# Designing a minibinder for glucosamine-6-phosphate deaminase

Our target was glucosamine-6-phosphate deaminase from Exiguobacterium sibiricum, an enzyme of amino sugar metabolism. The site was made mostly of helices and loops, and it mixed aromatic rings with polar and charged side chains.

Here is the target sequence: MKWMIVEKAEELANVSYQLLKQEIVRHPEGLTIGLATGSSPLGVYEEWRKDRVDCRHVTTVNLDEYVGLSPDHPHSYHTFMQEHLFDAVDFKESYVPIGSTADPREESDRYEALVRQLGIDIQLLGIGSNGHIAFNEPGTPFDAKTHVTKLTESTRQANQRFFDRLEDVPTEAITMGIGTIMEAKKILLVASSERKAEAIRDMMEGPATTDCPATILQRHADVMVVLDEEAASLLSDEAKRTGRAAYTNFMK

And here is the 64-residue binder we started from: MRNLPPAQKRAYQEFLERFKRVSPEKAERKFPDGEMTPEDQWRVEFYLADNPDDDDFEDIDDYF

Co-folded model of the target and the binder:
Amino acid sequence: MKWMIVEKAEELANVSYQLLKQEIVRHPEGLTIGLATGSSPLGVYEEWRKDRVDCRHVTTVNLDEYVGLSPDHPHSYHTFMQEHLFDAVDFKESYVPIGSTADPREESDRYEALVRQLGIDIQLLGIGSNGHIAFNEPGTPFDAKTHVTKLTESTRQANQRFFDRLEDVPTEAITMGIGTIMEAKKILLVASSERKAEAIRDMMEGPATTDCPATILQRHADVMVVLDEEAASLLSDEAKRTGRAAYTNFMK
Amino acid sequence: MRNLPPAQKRAYQEFLERFKRVSPEKAERKFPDGEMTPEDQWRVEFYLADNPDDDDFEDIDDYF
Repeated sequence: MKWMIVEKAEELANVSYQLLKQEIVRHPEGLTIGLATGSSPLGVYEEWRKDRVDCRHVTTVNLDEYVGLSPDHPHSYHTFMQEHLFDAVDFKESYVPIGSTADPREESDRYEALVRQLGIDIQLLGIGSNGHIAFNEPGTPFDAKTHVTKLTESTRQANQRFFDRLEDVPTEAITMGIGTIMEAKKILLVASSERKAEAIRDMMEGPATTDCPATILQRHADVMVVLDEEAASLLSDEAKRTGRAAYTNFMK
Repeated sequence: MRNLPPAQKRAYQEFLERFKRVSPEKAERKFPDGEMTPEDQWRVEFYLADNPDDDDFEDIDDYF
């Protein structure tokens, strides 16, 4: 596991995007990039839109989608990706799990087979404050594949305000499993804010445990973690010095 | 602007009115026209998902 600690929050997105761009440029024959939703990737997608690098050889796959939402539903993760990236960047092909499927378990199996056939060259990840990755919450087996998972009560309550009827509120999601994610050749994890500091400490300096799904990344051969100072605030002094030095060397 | 269900429009309007009441200087800085872009709306959704009971907007700068 390698890591960088950037000096300013705006540098987090730029460094993270430059790492993705290196892979795009290095693989003119084609590559597959795993993409995420949430607040963490927003700055990365902004940098990507501004740069206008040629991506017509790039295939993308997303981590997850709500069950029951059509791709064009305003709250779907497909719509998030369309608005933030897919409208501005011409990819070879882009895949998001189909939440509106009549059979979510069959769609999970289809998506798992698709992802394995493509082979993810680099996976962009965020991290939850409890150490979750995608919808792989604490307790998820490390060998889990793409699957249907029940949303937490907290998640359903937060979503309820965005739907006219309670029956329209998603109760499940289709998510790439921890085992599926670990098959990516490279992992790029981005975290900012003090809210992530405990999860980052546990991921980097704690024991590997299913109680903190992100800790499995200790077993991956090629992980880069990009942090701001707040997200790194609970790391050891040695880890902080190493991460700051790595950022300085990257900027040379 | 996205073509949104009424519940989503109301949720964003209620958020903005509450934010203006609690932290008017931050609200004016983040939303100078009193309007939300589609990107702002997603940032608000992520904030509310992570902070369902927050009344003081302590972590709002993490999302904007």

Every structure and every effect on binding here was computed, and none was measured. In each round, a script made one or more swaps in the best design so far, which I'll call the baseline.

1. We began with threonine in place of Pro38, in the binder's third helix. In silico, this left affinity about where it was. Proline had only grazed the target's Glu83, and threonine rested against it, while elsewhere the binder's Asp50 lost its salt bridge to the target's Arg195. Those changes may have cancelled out, or neither may have mattered much. Proline stayed.

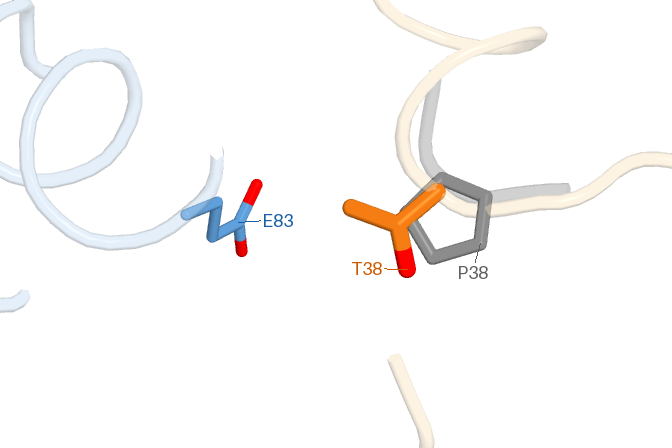
Threonine in place of Pro38 beside the target's Glu83, with the old side chain gray, the new one orange and the target residue blue. Throughout, dashed lines are the polar contacts of just the one model drawn; the description keeps to bonds found in a majority of the models.

2. Next came arginine in place of Glu45, in the same helix. Honestly, the prediction looked like a step backward. Glutamate had hydrogen-bonded to the target's His75 and lain against its Phe162. Arginine could not be placed reliably, so I can only suggest that a long, positively charged side chain suited this spot poorly.

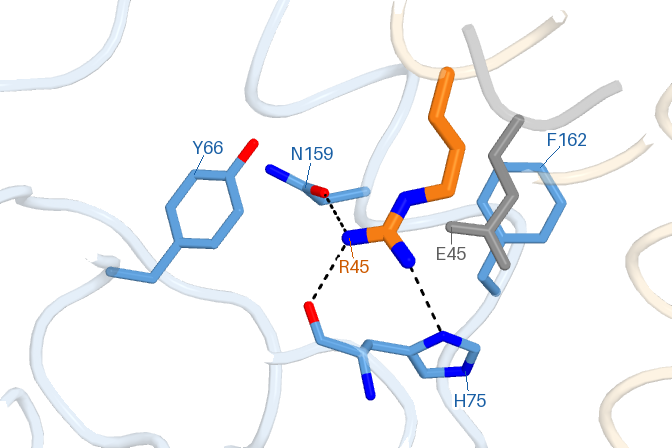
Arginine in place of Glu45, with the target's Tyr66, His75, Asn159 and Phe162.

3. One position along, we swapped in alanine in place of Phe46, and ended up with a weaker predicted binder. The ring had covered the target's Gly38, Ser39, Leu42 and Phe80. The alanine's position was uncertain, but a lone methyl group presumably could not fill the same space. We kept phenylalanine.

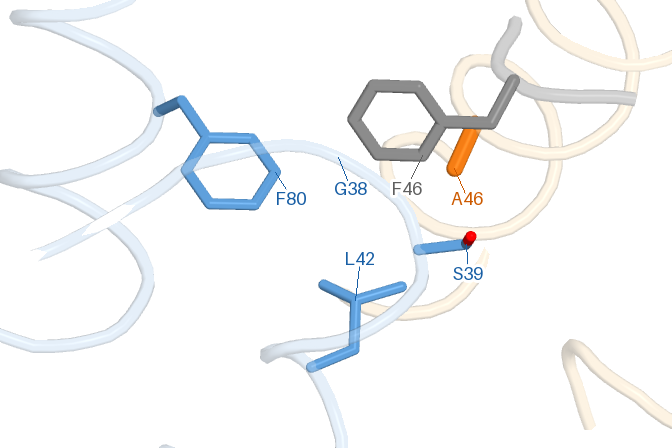
Alanine in place of Phe46, with the target's Gly38, Ser39, Leu42 and Phe80.

4. This round put tyrosine in place of Glu45. If tested, it would be expected to come out ahead of the baseline. Glutamate's hydrogen bond to the target's His75 gave way to a ring lying against both His75 and Phe162, with hydrogen bonds to the target's Tyr66 and Asn159. The binder's Phe46 lost touch with the target's Leu42. My reading is that a bulky, uncharged side chain was easier to bury among those rings than a carboxylate. Tyrosine was carried forward.

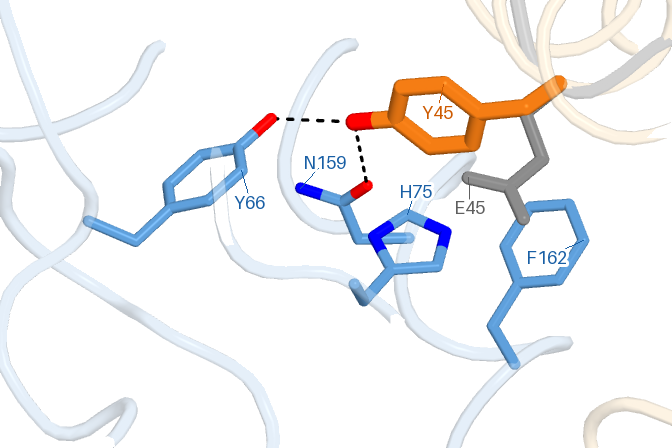
Tyrosine in place of Glu45, with the target's Tyr66, His75, Asn159 and Phe162.

5. Still in the third helix, we had methionine in place of Ala49. In silico, affinity rose. Alanine had hardly reached the target's Ala158, whereas methionine stretched across Thr155, Ala158 and Asn159 on that target helix, probably filling empty space. The binder's Gln8 also gained a contact with the target's His75, and the binder's Tyr12 a hydrogen bond to it. Methionine joined the baseline.

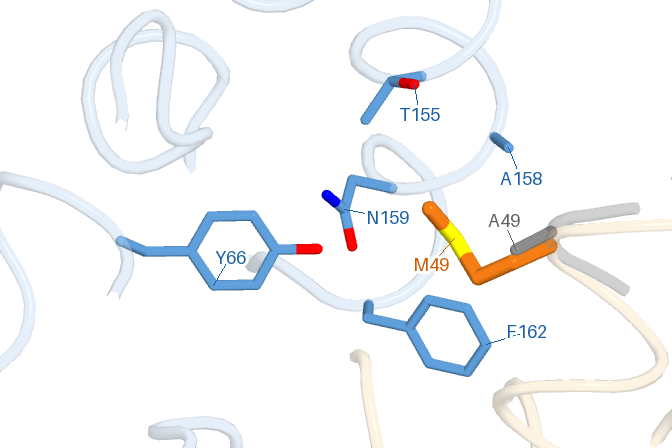
Methionine in place of Ala49, with target residues including Thr155, Ala158 and Asn159.

6. Then came serine in place of the binder's Glu39, early in that helix. This mutant looked like an improvement in the predictions. Glutamate had formed a salt bridge with the target's Arg49 and leaned on its His84. Serine gave up the bridge and hydrogen-bonded to His84. Salt bridges exposed to water often contribute little, so a short, neutral partner for the histidine may have been the better trade. We kept serine.

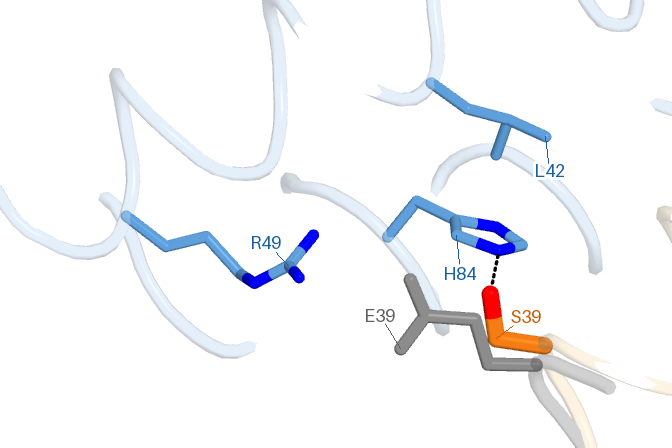
Serine in place of Glu39, with the target's Leu42, Arg49 and His84.

7. With glutamine in place of Leu48, late in the third helix, the binder ended up weaker in the calculation. Like leucine, glutamine lay against the target's Arg161 and Phe162, and it even added a hydrogen bond to Arg161. But the backbone of the binder's Pro52 lost its own hydrogen bond to that arginine. The new bond apparently did not repay the disturbance, and leucine stayed.

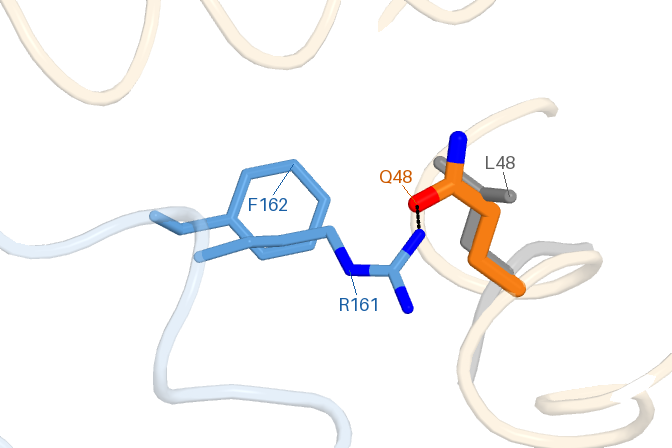
Glutamine in place of Leu48, with the target's Arg161 and Phe162.

8. In the loop after that helix, we tried tyrosine in place of Asn51. In a test, it would be expected to finish level with the baseline. Asparagine had made no consistent contact with the target. Tyrosine reached the target's Arg195, but the binder's Asp59 lost contact with that same residue, so perhaps one contact simply replaced another. The baseline stood.

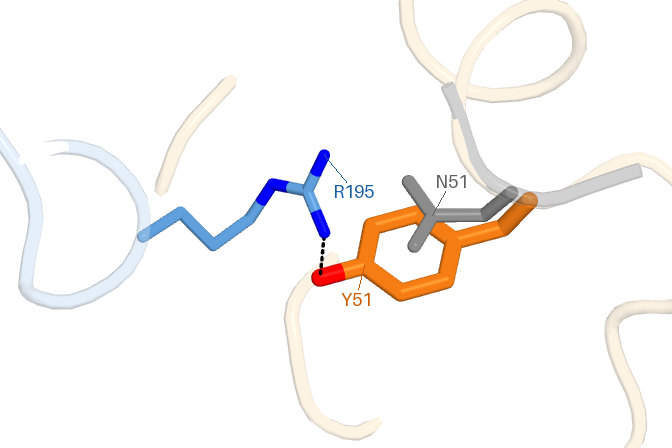
Tyrosine in place of Asn51, with the target's Arg195.

9. Over in the fourth helix, the swap was aspartate in place of Tyr63. In silico, this lowered affinity. Tyrosine had rested on the target's Ser39, and aspartate instead made a salt bridge with the target's Arg195. The binder's Phe46 also left that serine and picked up the target's Thr37 and Tyr77, while the binder's Pro52 lost its backbone hydrogen bond. The charge pair seemingly could not make up for the rearrangement, so tyrosine remained.

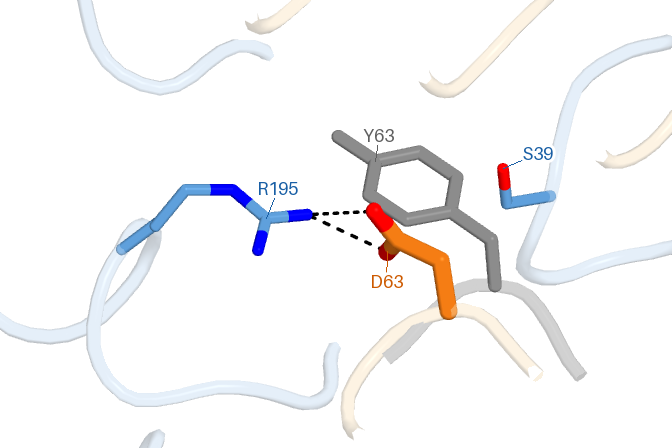
Aspartate in place of Tyr63, with the target's Ser39 and Arg195.

10. Back in the third helix, we had phenylalanine in place of Leu48. Frankly, the modelled mutant looked like a setback. The ring touched the target's Arg161 and Phe162, just as leucine had. Among other shifts, though, the binder's Leu4 came off the target's Pro74, and the hydrogen bond from the binder's Pro52 to Arg161 vanished, as it had with glutamine. Leucine's particular shape may have let its neighbors settle, and we kept it.

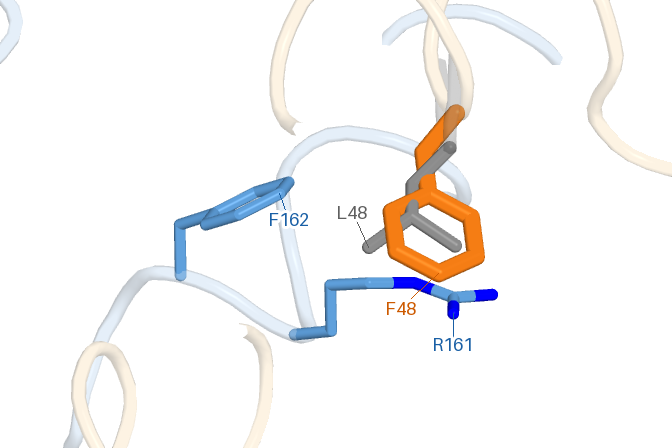
Phenylalanine in place of Leu48, with the target's Arg161 and Phe162.

11. We swapped in leucine in place of Tyr45, and predicted binding ended up much like the baseline's. Leucine still lay against the target's His75 and Phe162, but made no hydrogen bonds to its Tyr66 and Asn159, and a few neighboring contacts dropped away too. That suggested tyrosine's earlier gain owed more to uncharged bulk than to its hydroxyl group. Tyrosine stayed in the baseline.

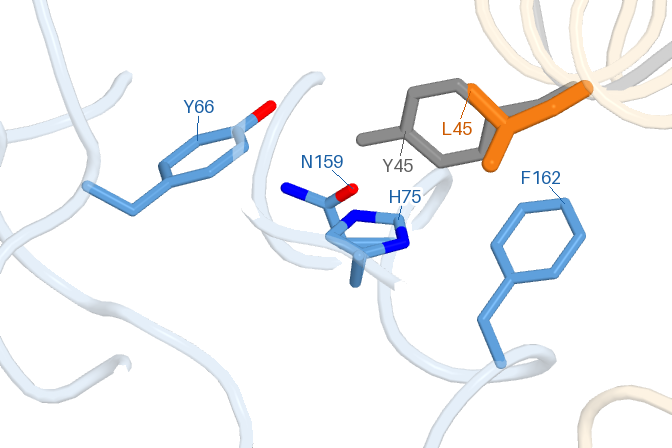
Leucine in place of Tyr45, with the target's Tyr66, His75, Asn159 and Phe162.

12. In the first helix came leucine in place of Gln8. If tested, it would be predicted to come out even with the baseline. Both side chains touched the target's His75 and Phe162. Leucine gave up the hydrogen bond to His75 and added contact with the target's Pro74, apparently a fair exchange. The swap was not kept.

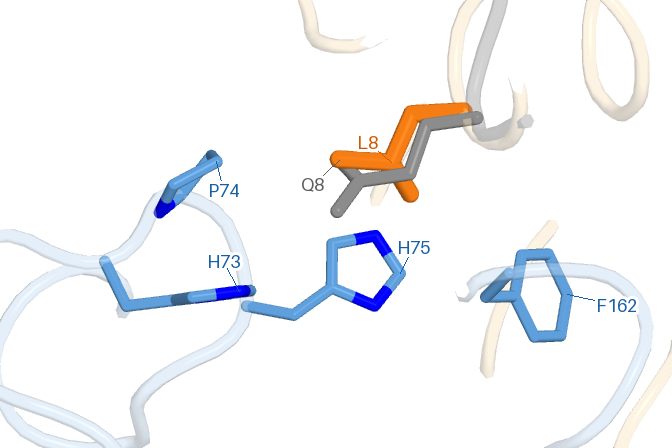
Leucine in place of Gln8, with the target's His73, Pro74, His75 and Phe162.

13. This round put asparagine in place of Trp42, in the third helix. In silico, affinity fell sharply. Tryptophan had nestled among the target's His75, Tyr77, Phe80 and His84 while hydrogen-bonding to its Glu83. Asparagine managed only contact with Phe80 and a hydrogen bond to His84, and the binder's Ser39 lost its own bond to that histidine. A small amide evidently could not replace a broad ring system that also donates a hydrogen bond. Tryptophan stayed.

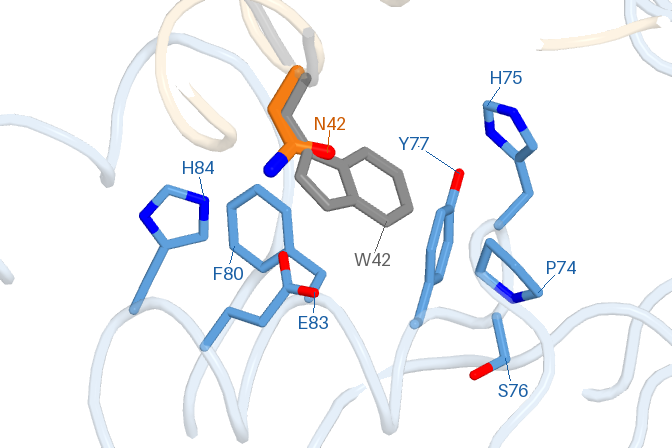
Asparagine in place of Trp42, with target residues including His75, Tyr77, Phe80, Glu83 and His84.

14. A helical turn away, we tried asparagine in place of Phe46. Honestly, the prediction looked like a long step backward. Phenylalanine had spanned the target's Gly38, Ser39 and Phe80, and asparagine reached only Gly38. The binder's Tyr63 also came away from the target's Ser39. Together with the alanine result, this pointed to a need for a large nonpolar surface, and the ring remained.

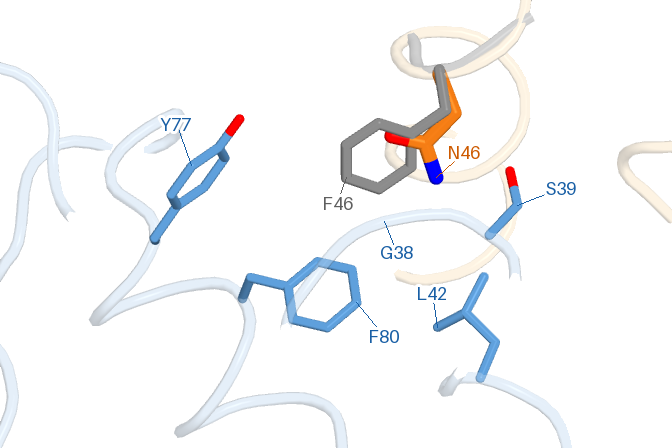
Asparagine in place of Phe46, with target residues including Gly38, Ser39 and Phe80.

15. With methionine in place of Ala7, in the first helix, the binder ended up with about the baseline's computed affinity. Both residues sat against the target's Phe163 and Asp164, although the backbone hydrogen bond to Asp164 was lost with methionine. The longer side chain found no new partner, which may be why it brought no gain. We stayed with alanine.

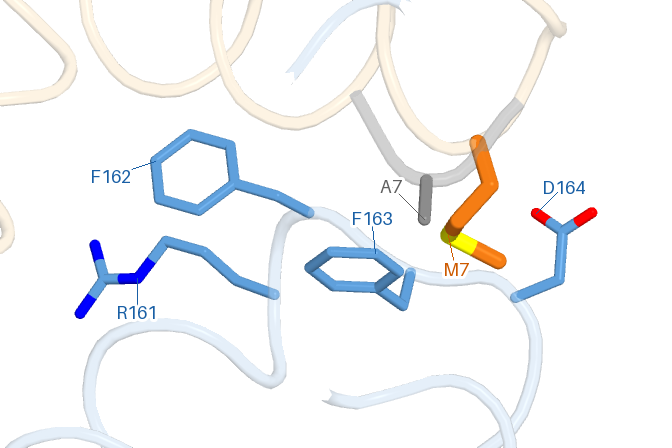
Methionine in place of Ala7, with the target's Arg161, Phe162, Phe163 and Asp164.

16. Next was arginine in place of Asp62, in the fourth helix. If tested, it would be expected to fall behind the baseline. Aspartate had hydrogen-bonded to the target's Ser193 while sitting near the like charge of its Glu230. Arginine lost that bond but formed salt bridges with the target's Asp228 and Glu230, which sounds attractive. However, the binder's Leu48 left the target's Phe162, and the binder's Pro52 again lost its backbone bond. Those losses may have outweighed the charge pairing, and aspartate stayed.

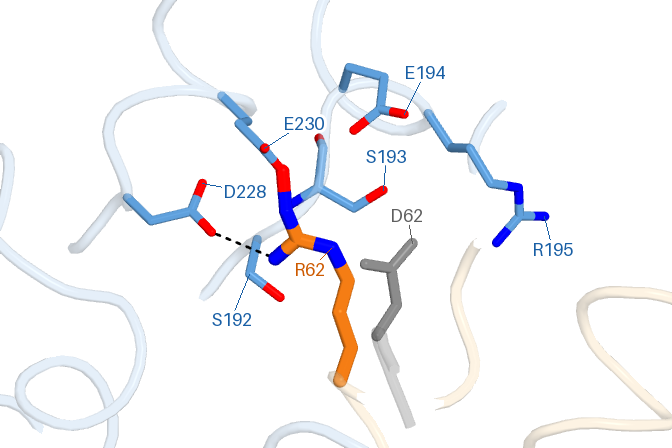
Arginine in place of Asp62, with target residues including Ser193, Arg195, Asp228 and Glu230.

17. In the binder's opening loop, we had alanine in place of Leu4. In silico, affinity was essentially unaltered. Leucine had touched the target's Pro74, and alanine made no lasting contact. The binder's Gln8 also left the target's Phe162, and the binder's Tyr12 lost its hydrogen bond to the target's His75. These contacts seemed to count for little, and the baseline was unchanged.

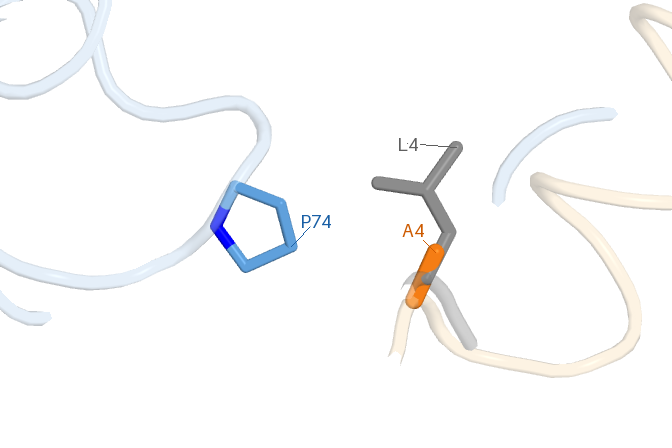
Alanine in place of Leu4, with the target's Pro74.

18. This round combined methionine in place of Gln8, tyrosine in place of Pro38 and threonine in place of Asp59, in the first, third and fourth helices respectively. The modelled mutant looked like an improvement. Methionine kept contact with the target's His75 and Phe162, trading the hydrogen bond to His75 for contact with its Pro74. Where proline had merely brushed the target's Glu83, tyrosine hydrogen-bonded to that residue's backbone and lay against both Glu83 and His84. Threonine touched the target's Arg195, as aspartate had. It is tempting to credit tyrosine, but none of these swaps was tried alone. All three were carried forward.

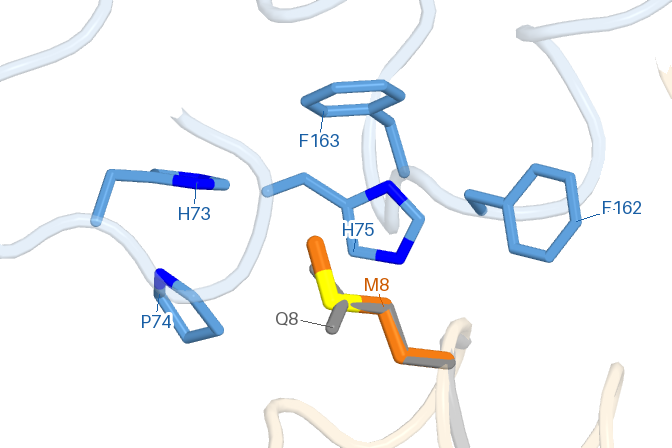
Methionine in place of Gln8, with target residues including Pro74, His75 and Phe162.

That gave us the best design of the run, predicted to bind far better than the start, with a confidently modelled interface. Its new residues were Met8, Tyr38, Ser39, Tyr45, Met49 and Thr59.

Here is its sequence: MRNLPPAMKRAYQEFLERFKRVSPEKAERKFPDGEMTYSDQWRVYFYLMDNPDDDDFETIDDYF

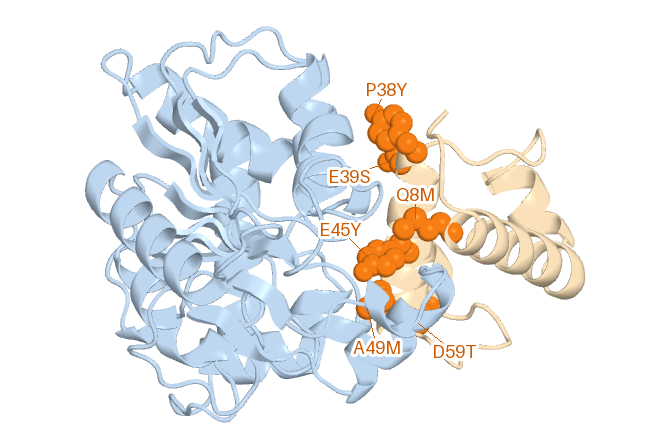
The whole final complex, with the target pale blue, the binder pale orange and the side chains that differ from the start as orange spheres.

So what did this target want from a binder? Above all, the predictions favored large aromatic side chains on the binder's third helix: Trp42 among the target's His75, Tyr77, Phe80 and His84, and Phe46 over the target's Gly38, Ser39 and Phe80. Around those anchors, they favored uncharged bulk at binder position 45, where tyrosine and leucine did about equally well, methionine's reach at 49, and a small, neutral hydrogen-bonding residue at 39.

Farther out on the binder, they favored keeping Leu48, Asp62 and Tyr63. Every replacement tried at those positions lowered predicted affinity and cost the backbone hydrogen bond from the binder's Pro52 to the target's Arg161. That bond was not among the final design's contacts either, so it may only have signalled a disturbed fit. The binder's Met8, Tyr38 and Thr59 were favored as a group, while single swaps at its positions 4, 7, 8, 38 and 51 made little difference.

What the predictions advised against was shrinking either aromatic anchor, putting arginine at binder position 45, or accepting a new salt bridge or hydrogen bond at the expense of the fit around it.